Researcher: The antibody Fv covers a surface of helices, a short strand and a proline-rich loop on the YcgL domain-containing protein EH207_09265, from Pseudomonadota.

The target sequence is: MFCAIYRSSKRDQTYLYVEKKDDFSRVPEALIKRFGTPHFAMLLPLDGSKKLANADIEKVKQALREEGFYLQVPPPPETLLKTLW

The starting design is: VH: QVQLVQSGAEVKKPGASVKVSCKASGYSSDNDIMNWMRQAPGQGLEWMGWIKEWISHPKYADKFQGRVTFTLDTSISTAYMELSRLRSDDTAVYYCARSNQYDDALDYWGQGTLVTVSS VL: DVVMTQSPLSLPVTLGQPASISCRSSQSVVTSSGNINLHWYLQKPGQSPQLLIYKASNRASGVPDRFSGSGSGTDFTLKISRVEAEDVGVYYCMQYYRYPITFGQGTKLEIK

The two are predicted to dock like this:
């Protein structure tokens, strides 16, 4: 009832979740190239006991089941205010 | 502000393919998700699938699996939807619309592309 | 598939009067963590759909405060406190929780 979370070496606030630690067999090759070297961050229990700051555990579980991975990208920046300049 | 501008209307014969483009301008982020929907004349909206832009990773509704392909050309900020083996009940307005991972809402829509399939 | 059922399908309203549109899903669209994956769109005549309400109750940017959304689980409501001429169009609810993503049939709001 756990997944493994990895931090991207190439992009801040970018995390890759996989069903089993060190198993990237269901992750597209193009994703790995853009993600860079995965840096192990943690094991996450999938029972809902731990709340994620920027991810929905049910959507993570659904993606892991259906696709074999979940990619967390940086949240939308507040740059909409900045881009008005 | 994001604007999504789609390619123009198309008339096709049964059995042909159509490729609709959707060009994003203004604020642009490759972290977004491009969704594709269609709306047959006098009918409601039907989701066809999405493509995650950063990794060019598509998901297709089962109904369209095997007939639809989503692609990207990131150099011109353009998404494409190609539908093959067209039949008359594929006549519809096709829309692109943007969402993101955090709210899942379709916050910006293209103007729509009418595809007419007739003999 | 999650079936989204809207009621009524046709909604004639007198200008200045309230309007209410119901959307019912065949399965819950609320996650165990409380996220509500139910959104509302308005398609004005001759236009693309536009986002009105996201996550059941949050107004999109630029949407007047006469629009409000509520509900949880399988039952959701969109309310317009005072209908204006610009509110004419077809209203759709949408769930973005389970694939395929599905829309309600639409509710056509008209001024009578």
């Amino acid at each position: 009832m756990f997944c493994a979370i990895y931090r991207s070496s190439k992009r801040d606030q970018t995390y890759l979740y996989v069903e089993k630690k060190d198993d990237f067999s269901r992750v597209p090759e193009a994703l790995i190239k853009r993600f860079g070297t995965p840096h192990f961050a943690m094991l996450l229990p999938l029972d809902g006991s731990k709340k994620l700051a920027n991810a929905d555990i049910e959507k993570v579980k659904q993606a892991l089941r259906e696709e074999g991975f979940y990619l967390q990208v940086p949240p939308p920046p507040e740059t909409l205010l900045k881009t008005l300049w | 502000q994001v604007q999504l501008v789609q390619s123009g209307a198309e008339v096709k014969k049964p059995g042909a393919s159509v490729k609709v483009s959707c060009k994003a301008s203004g604020y642009s982020s490759d972290n977004d998700i491009m969704n594709w929907m269609r709306q047959a004349p006098g009918q409601g909206l039907e989701w066809m699938g999405w493509i995650k832009e950063w990794i060019s990773h598509p998901k297709y509704a089962d109904k369209f699996q095997g007939r639809v392909t989503f692609t990207l050309d990131t150099s011109i900020s353009t998404a494409y939807m190609e539908l093959s083996r067209l039949r008359s009940d594929d006549t519809a307005v096709y829309y692109c619309a943007r969402s993101n991972q955090y709210d899942d809402a379709l916050d910006y829509w293209g103007q729509g592309t009418l595809v007419t399939v007739s003999s | 598939d999650v079936v989204m059922t809207q009621s009524p399908l046709s909604l004639p309203v007198t200008l200045g009067q309230p309007a209410s549109i119901s959307c019912r899903s065949s399965q819950s669209v609320v996650t165990s963590s409380g996220n509500i994956n139910l959104h509302w769109y308005l398609q004005k005549p001759g236009q693309s759909p536009q986002l009105l309400i996201y996550k059941a109750s949050n107004r999109a940017s630029g949407v007047p405060d006469r629009f409000s959304g509520s509900g949880s689980g399988t039952d959701f409501t969109l309310k317009i406190s005072r209908v204006e001429a610009e509110d004419v169009g077809v209203y759709y609810c949408m769930q973005y929780y389970r694939y395929p993503i599905t829309f309600g049939q639409g509710t056509k709001l008209e001024i009578k």

Numbering runs sequentially along each chain. What kind of evidence do we have?

Modeller: Every structure and outcome here is an unverified prediction from a structural model, not a measurement. Each trial is made from, and compared with, the best design so far, called the parent.

Researcher: Heavy Asn31 hydrogen-bonds to target Arg11 and rests against Val73. How would you characterise alanine in its place?

Modeller: Predicted binding is essentially unchanged, so the parent stays. Alanine touches target Pro76, and heavy Asp30 takes over the contact with target Val73, which may offset the lost bond.

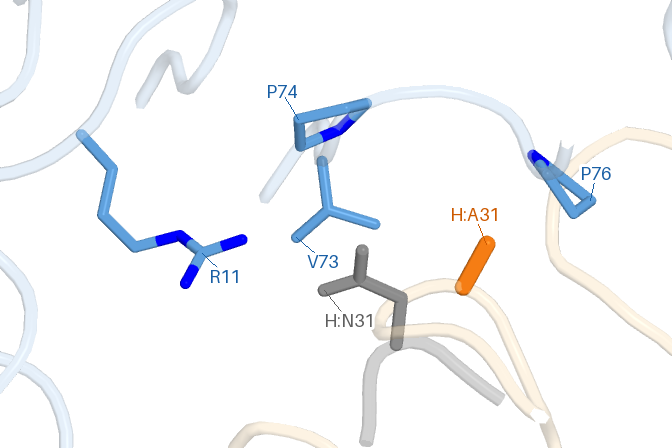
Alanine in place of heavy Asn31, with the old side chain gray, the new one orange, and target Arg11, Val73 and Pro76 blue. The close-ups each come from a single predicted structure, whose polar contacts are dashed; the text counts only contacts that most of the models share.

Researcher: Heavy His57 hydrogen-bonds to target Glu67 and lies against Phe69. Would I regret ordering lysine in its place?

Modeller: Probably; predicted binding gets worse, and histidine stays. The variant has no reliable pose, but a flexible, charged chain may be a poor substitute for a ring beside target Phe69.

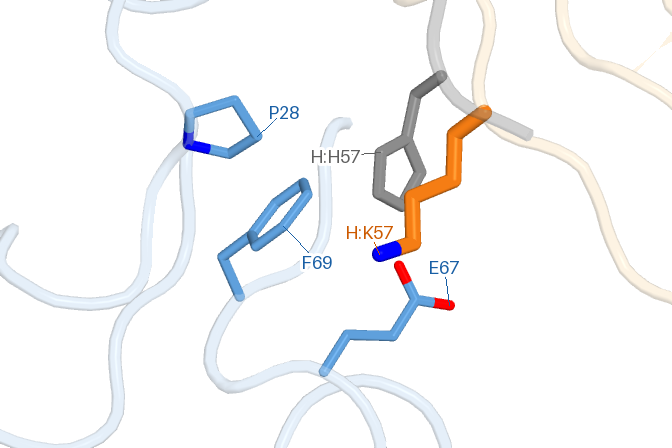
Lysine in place of heavy His57, with target Pro28, Glu67 and Phe69.

Researcher: Light Ser32 hydrogen-bonds to target Glu58. Does aspartate in its place improve binding?

Modeller: No, it is predicted to be roughly neutral and is not kept. Aspartate still touches target Glu58, bringing two negative charges together. The contacts don't explain why that costs so little.

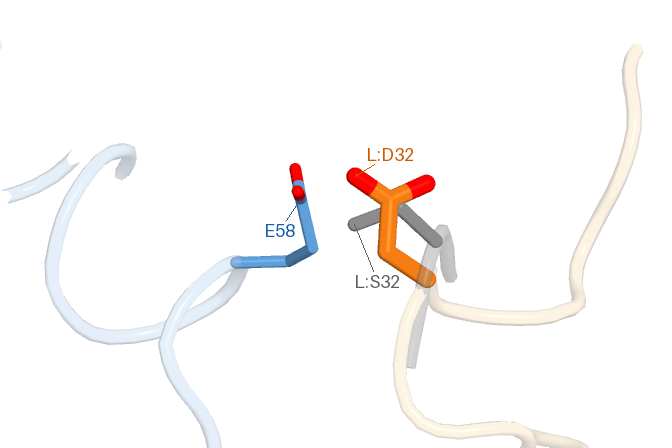
Aspartate in place of light Ser32, with target Glu58.

Researcher: Heavy Trp54 lies against target Arg11, Thr14, Arg34 and Leu71, its backbone bonding to Arg34. Light Tyr99 grazes target Gln62 and Glu66. Characterise aspartate in place of heavy Trp54 together with histidine in place of light Tyr99.

Modeller: Modelled binding is greatly impaired, and both mutations are dropped. No dependable pose emerges. Replacing a broad nonpolar surface with a small charged group could be costly, but neither mutation is tested alone.

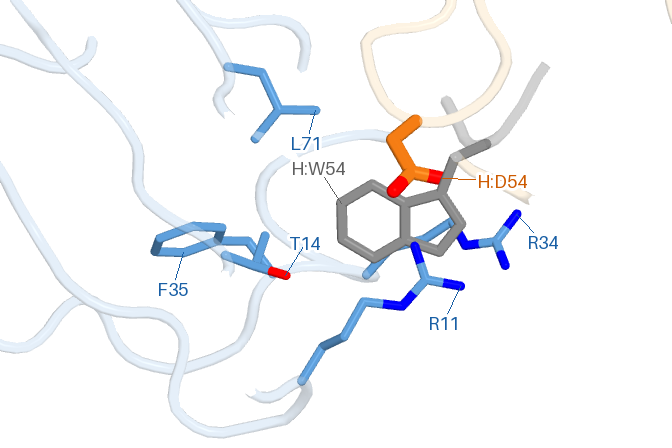
Aspartate in place of heavy Trp54, laid onto the parent's pose, with target Arg11, Thr14, Arg34 and Leu71.

Researcher: Light Asn37 hydrogen-bonds to target Lys59. Is tryptophan in its place something I'd regret?

Modeller: No, it improves predicted binding and joins the parent. The ring lies against target Asp56 and Lys59 and hydrogen-bonds to Asp56, which also gains a bond from light Thr31. Tryptophan probably suits this spot because it covers both residues while still offering a hydrogen-bond donor.

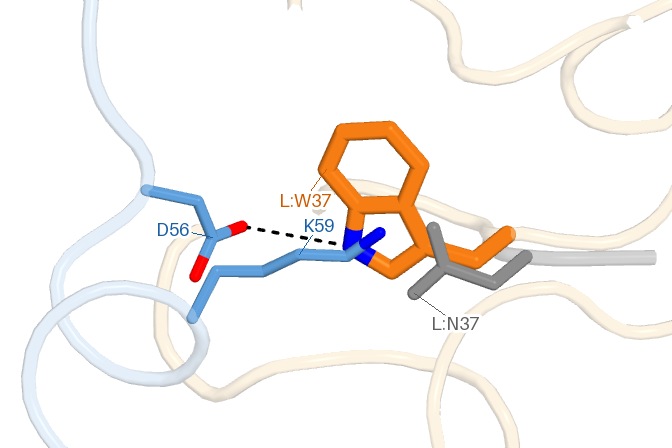
Tryptophan in place of light Asn37, with target Asp56 and Lys59.

Researcher: Light Asn35 hydrogen-bonds to target Asp56. Does glutamine in its place improve binding?

Modeller: No, computed binding is worse, so asparagine stays. Glutamine loses the bond and only brushes target Asp56. Its extra methylene probably carries the amide out of position.

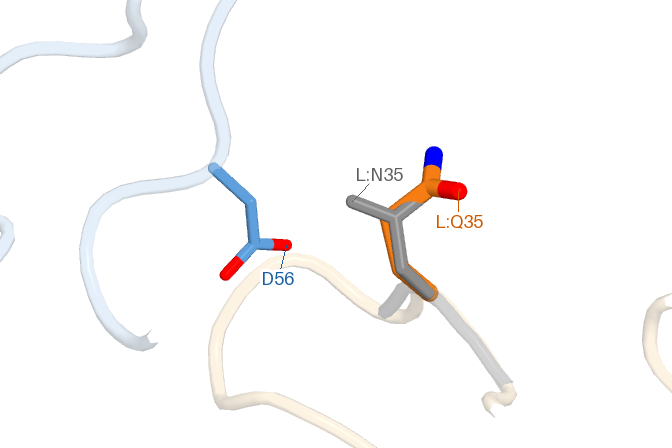
Glutamine in place of light Asn35, with target Asp56.

Researcher: Heavy Trp54 still covers target Arg11, Thr14, Arg34 and Leu71, while heavy Asp107 has no lasting target contact. What is the outcome of leucine in place of Trp54 with histidine in place of Asp107?

Modeller: Improved binding is predicted, and both are carried forward. Leucine keeps the contact with target Arg11 and the backbone bond to Arg34, while heavy Ile55 gains a contact with target Phe69. Heavy His107 makes no steady contact. The smaller leucine may let its loop settle closer, though either mutation could be responsible.

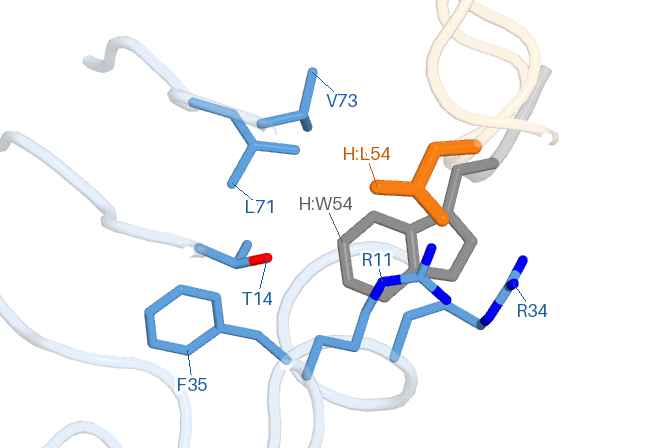
Leucine in place of heavy Trp54, with target Arg11, Thr14, Arg34 and Leu71.

Researcher: Light Tyr97 rests on target Glu58, and its backbone bonds to Gln62. Would I regret valine in its place?

Modeller: Not really; predicted binding is about the same, and tyrosine stays. Valine only skims target Lys59 and Gln62. Added hydrogen bonds, from the light Ser32 backbone to target Glu58 and from light Trp37 to target Asp56, may compensate; the latter comes and goes between models.

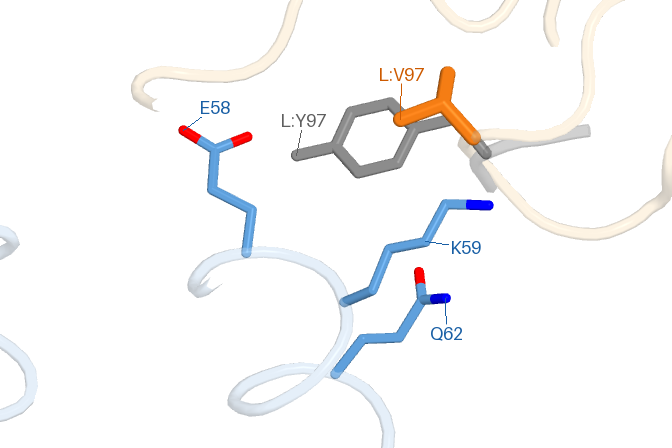
Valine in place of light Tyr97, with target Glu58, Lys59 and Gln62.

Researcher: Light Ser33 just reaches target Asp56 and Ile57. Does asparagine in its place improve binding?

Modeller: No, it is roughly neutral in the model, so the parent stands. Asparagine brushes target Ala55, Asp56 and Ile57, probably too lightly to matter.

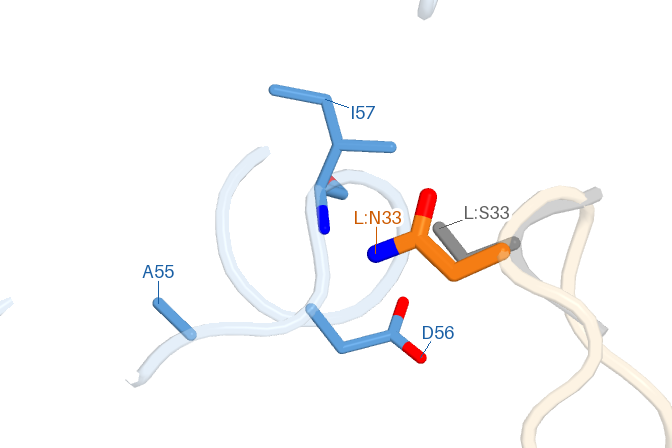
Asparagine in place of light Ser33, with target Ala55, Asp56 and Ile57.

Researcher: Heavy Ser28 has no persistent contact with the target. Characterise threonine in its place.

Modeller: Expected binding is about the same, and serine stays. Threonine doesn't engage the target either, which likely explains it.

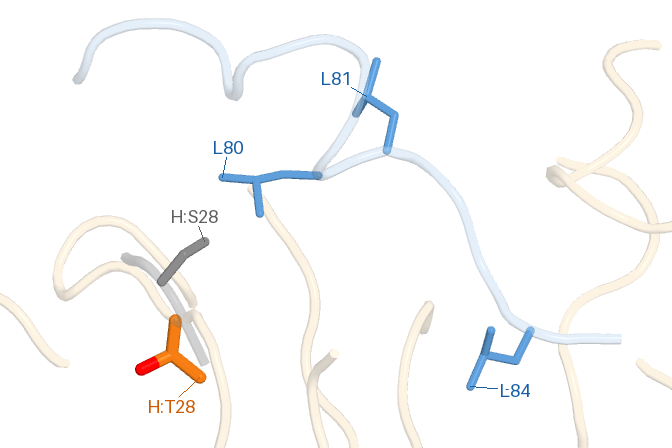
Threonine in place of heavy Ser28, with target Leu80, Leu81 and Leu84.

Researcher: Light Arg98 grazes target Gln62. Would I regret ordering lysine in its place?

Modeller: Not really; predicted binding hardly moves, and the parent stays. Lysine keeps the charge and the same glancing contact, so the target presumably sees little difference.

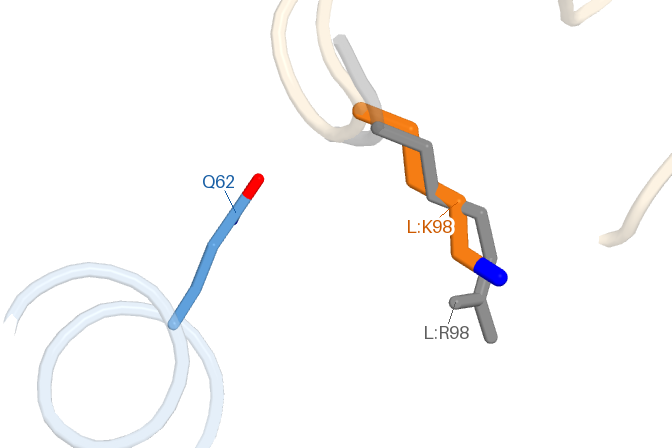
Lysine in place of light Arg98, with target Gln62.

Researcher: Heavy Gln101 hydrogen-bonds to target Tyr70 and the backbone of Leu71 and Val73, and also leans on Val73. Heavy Gly26 has no stable contact. Does methionine in place of each improve binding?

Modeller: No, predicted binding is far worse, and neither is kept. Heavy Met101 still touches target Val73 but makes none of those bonds. Heavy Met26 stays unengaged, and heavy Leu54 gains packing against target Arg34. Losing the amide is the likeliest cause, though this trial cannot separate the mutations.

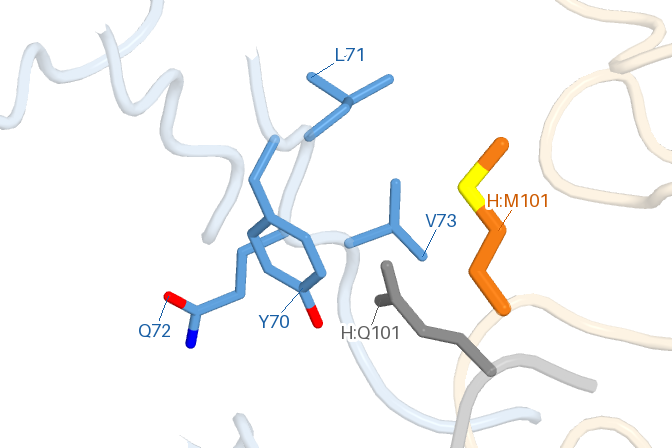
Methionine in place of heavy Gln101, with target Tyr70, Leu71 and Val73.

Researcher: How would you characterise threonine alone in place of heavy Gln101, the residue bonded to that target strand?

Modeller: Predicted binding is impaired, so glutamine stays. Threonine scarcely reaches target Val73, and light Tyr97 loses contact with target Glu58. Threonine is polar but short and methionine long but nonpolar, suggesting this site needs both reach and hydrogen bonding.

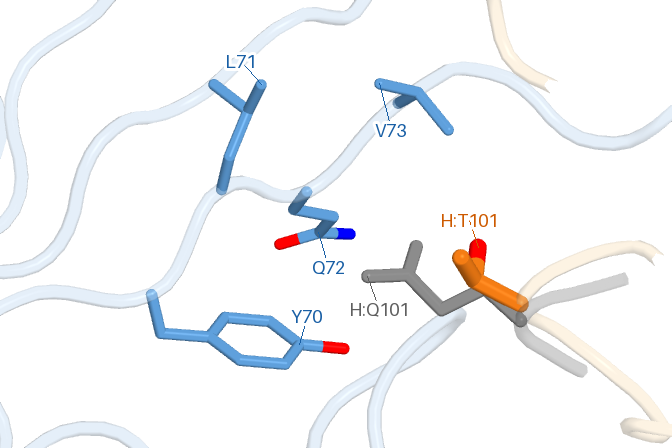
Threonine in place of heavy Gln101, with target Tyr70, Leu71 and Val73.

Researcher: Light Ser33 still only brushes target Asp56 and Ile57. Is glutamine in its place something I'd regret?

Modeller: Not really; computed binding is about the same, and serine stays. Glutamine lies against target Lys51, Asp56 and Ile57 and bonds to the backbone of Leu52 and Ile57. The added contacts bring no clear gain, perhaps because immobilising and desolvating a flexible side chain has a cost.

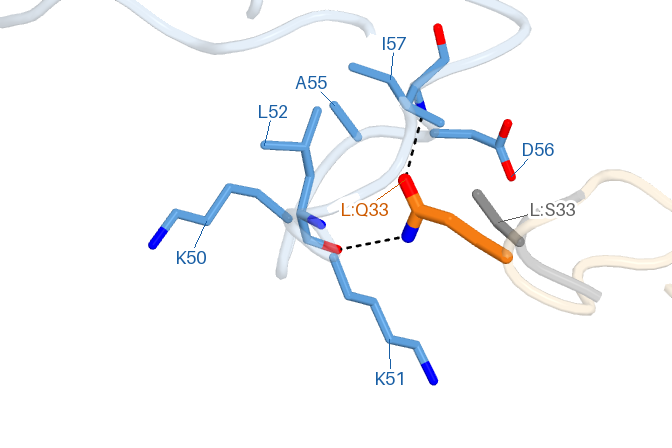
Glutamine in place of light Ser33, with target Lys51, Leu52, Asp56 and Ile57.

Researcher: Heavy His57 still bonds to target Glu67 and touches Phe69. Does tyrosine in its place improve binding?

Modeller: Yes, in the prediction, and it joins the parent. Tyrosine gives up the hydrogen bond but lies against target Pro28, Glu67 and Phe69. Since lysine fares worse here, broad ring packing seems more useful than a charge partner for the glutamate.

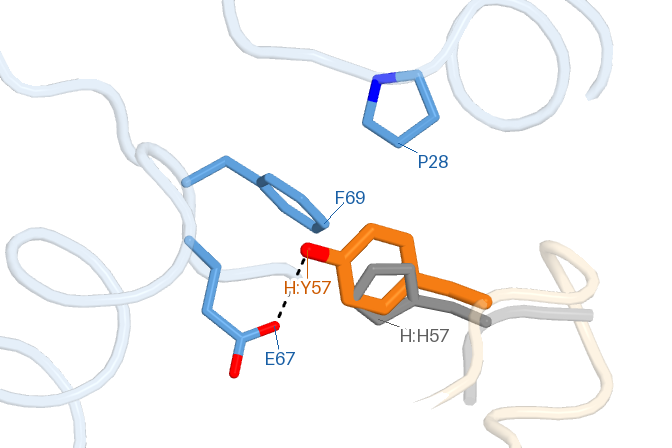
Tyrosine in place of heavy His57, with target Pro28, Glu67 and Phe69.

Researcher: Light Ser61 sits against target Trp85. Characterise aspartate in its place.

Modeller: Modelled binding is essentially unchanged, and the parent stays. Aspartate leaves target Trp85 and grazes Lys82, suggesting neither contact contributes much.

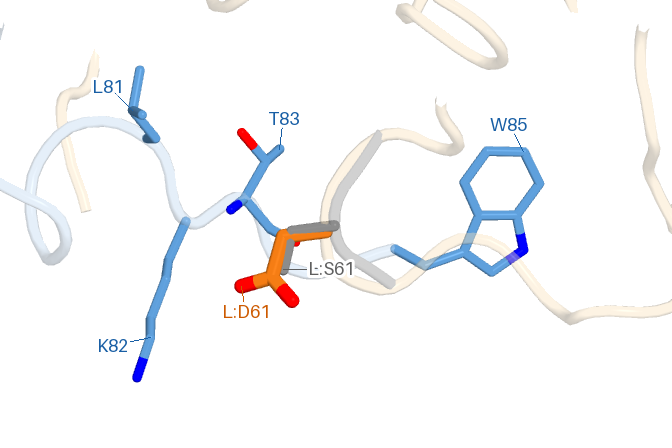
Aspartate in place of light Ser61, with target Lys82 and Trp85.

Researcher: Which design comes out best overall?

Modeller: The one carrying light Trp37 and heavy Leu54, Tyr57 and His107. It is predicted to bind far better than the start, with a confidently modelled interface.

Its sequence is: VH: QVQLVQSGAEVKKPGASVKVSCKASGYSSDNDIMNWMRQAPGQGLEWMGWIKELISYPKYADKFQGRVTFTLDTSISTAYMELSRLRSDDTAVYYCARSNQYDDALHYWGQGTLVTVSS VL: DVVMTQSPLSLPVTLGQPASISCRSSQSVVTSSGNIWLHWYLQKPGQSPQLLIYKASNRASGVPDRFSGSGSGTDFTLKISRVEAEDVGVYYCMQYYRYPITFGQGTKLEIK

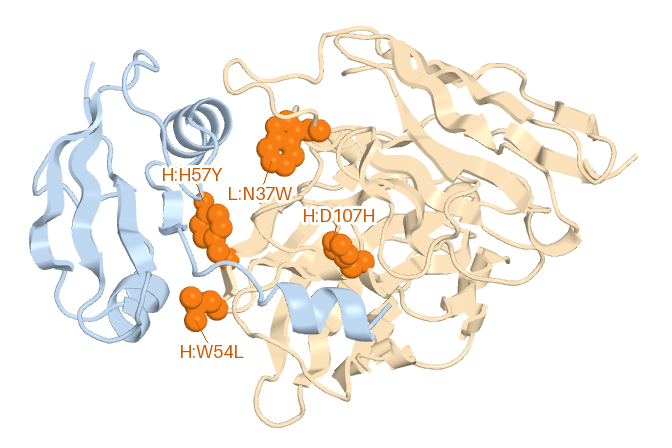
The final complex, with the target pale blue, the binder pale orange and the side chains that differ from the start as orange spheres.

Researcher: What does this target want from a binder?

Modeller: The predictions favour a long, hydrogen-bonding side chain at heavy 101, where glutamine meets target Tyr70, Leu71 and Val73, and the shorter amide of light Asn35 at target Asp56. They favour large aromatics at light 37, over target Asp56 and Lys59, and at heavy 57, against target Pro28 and Phe69. Heavy Leu54 and His107 are supported only as a pair.

Other modelled contacts persist but are untested: heavy Tyr102 along target Pro74 to Pro76, and salt bridges from heavy Asp30 to target Arg11 and Arg34, heavy Lys59 to target Glu66, and heavy Asp104 to target Lys59.

The predictions offer little for mutations at the rim, even when they add contacts. They argue against removing the amide at heavy 101, lengthening it at light 35, putting lysine at heavy 57, or combining aspartate at heavy 54 with histidine at light 99.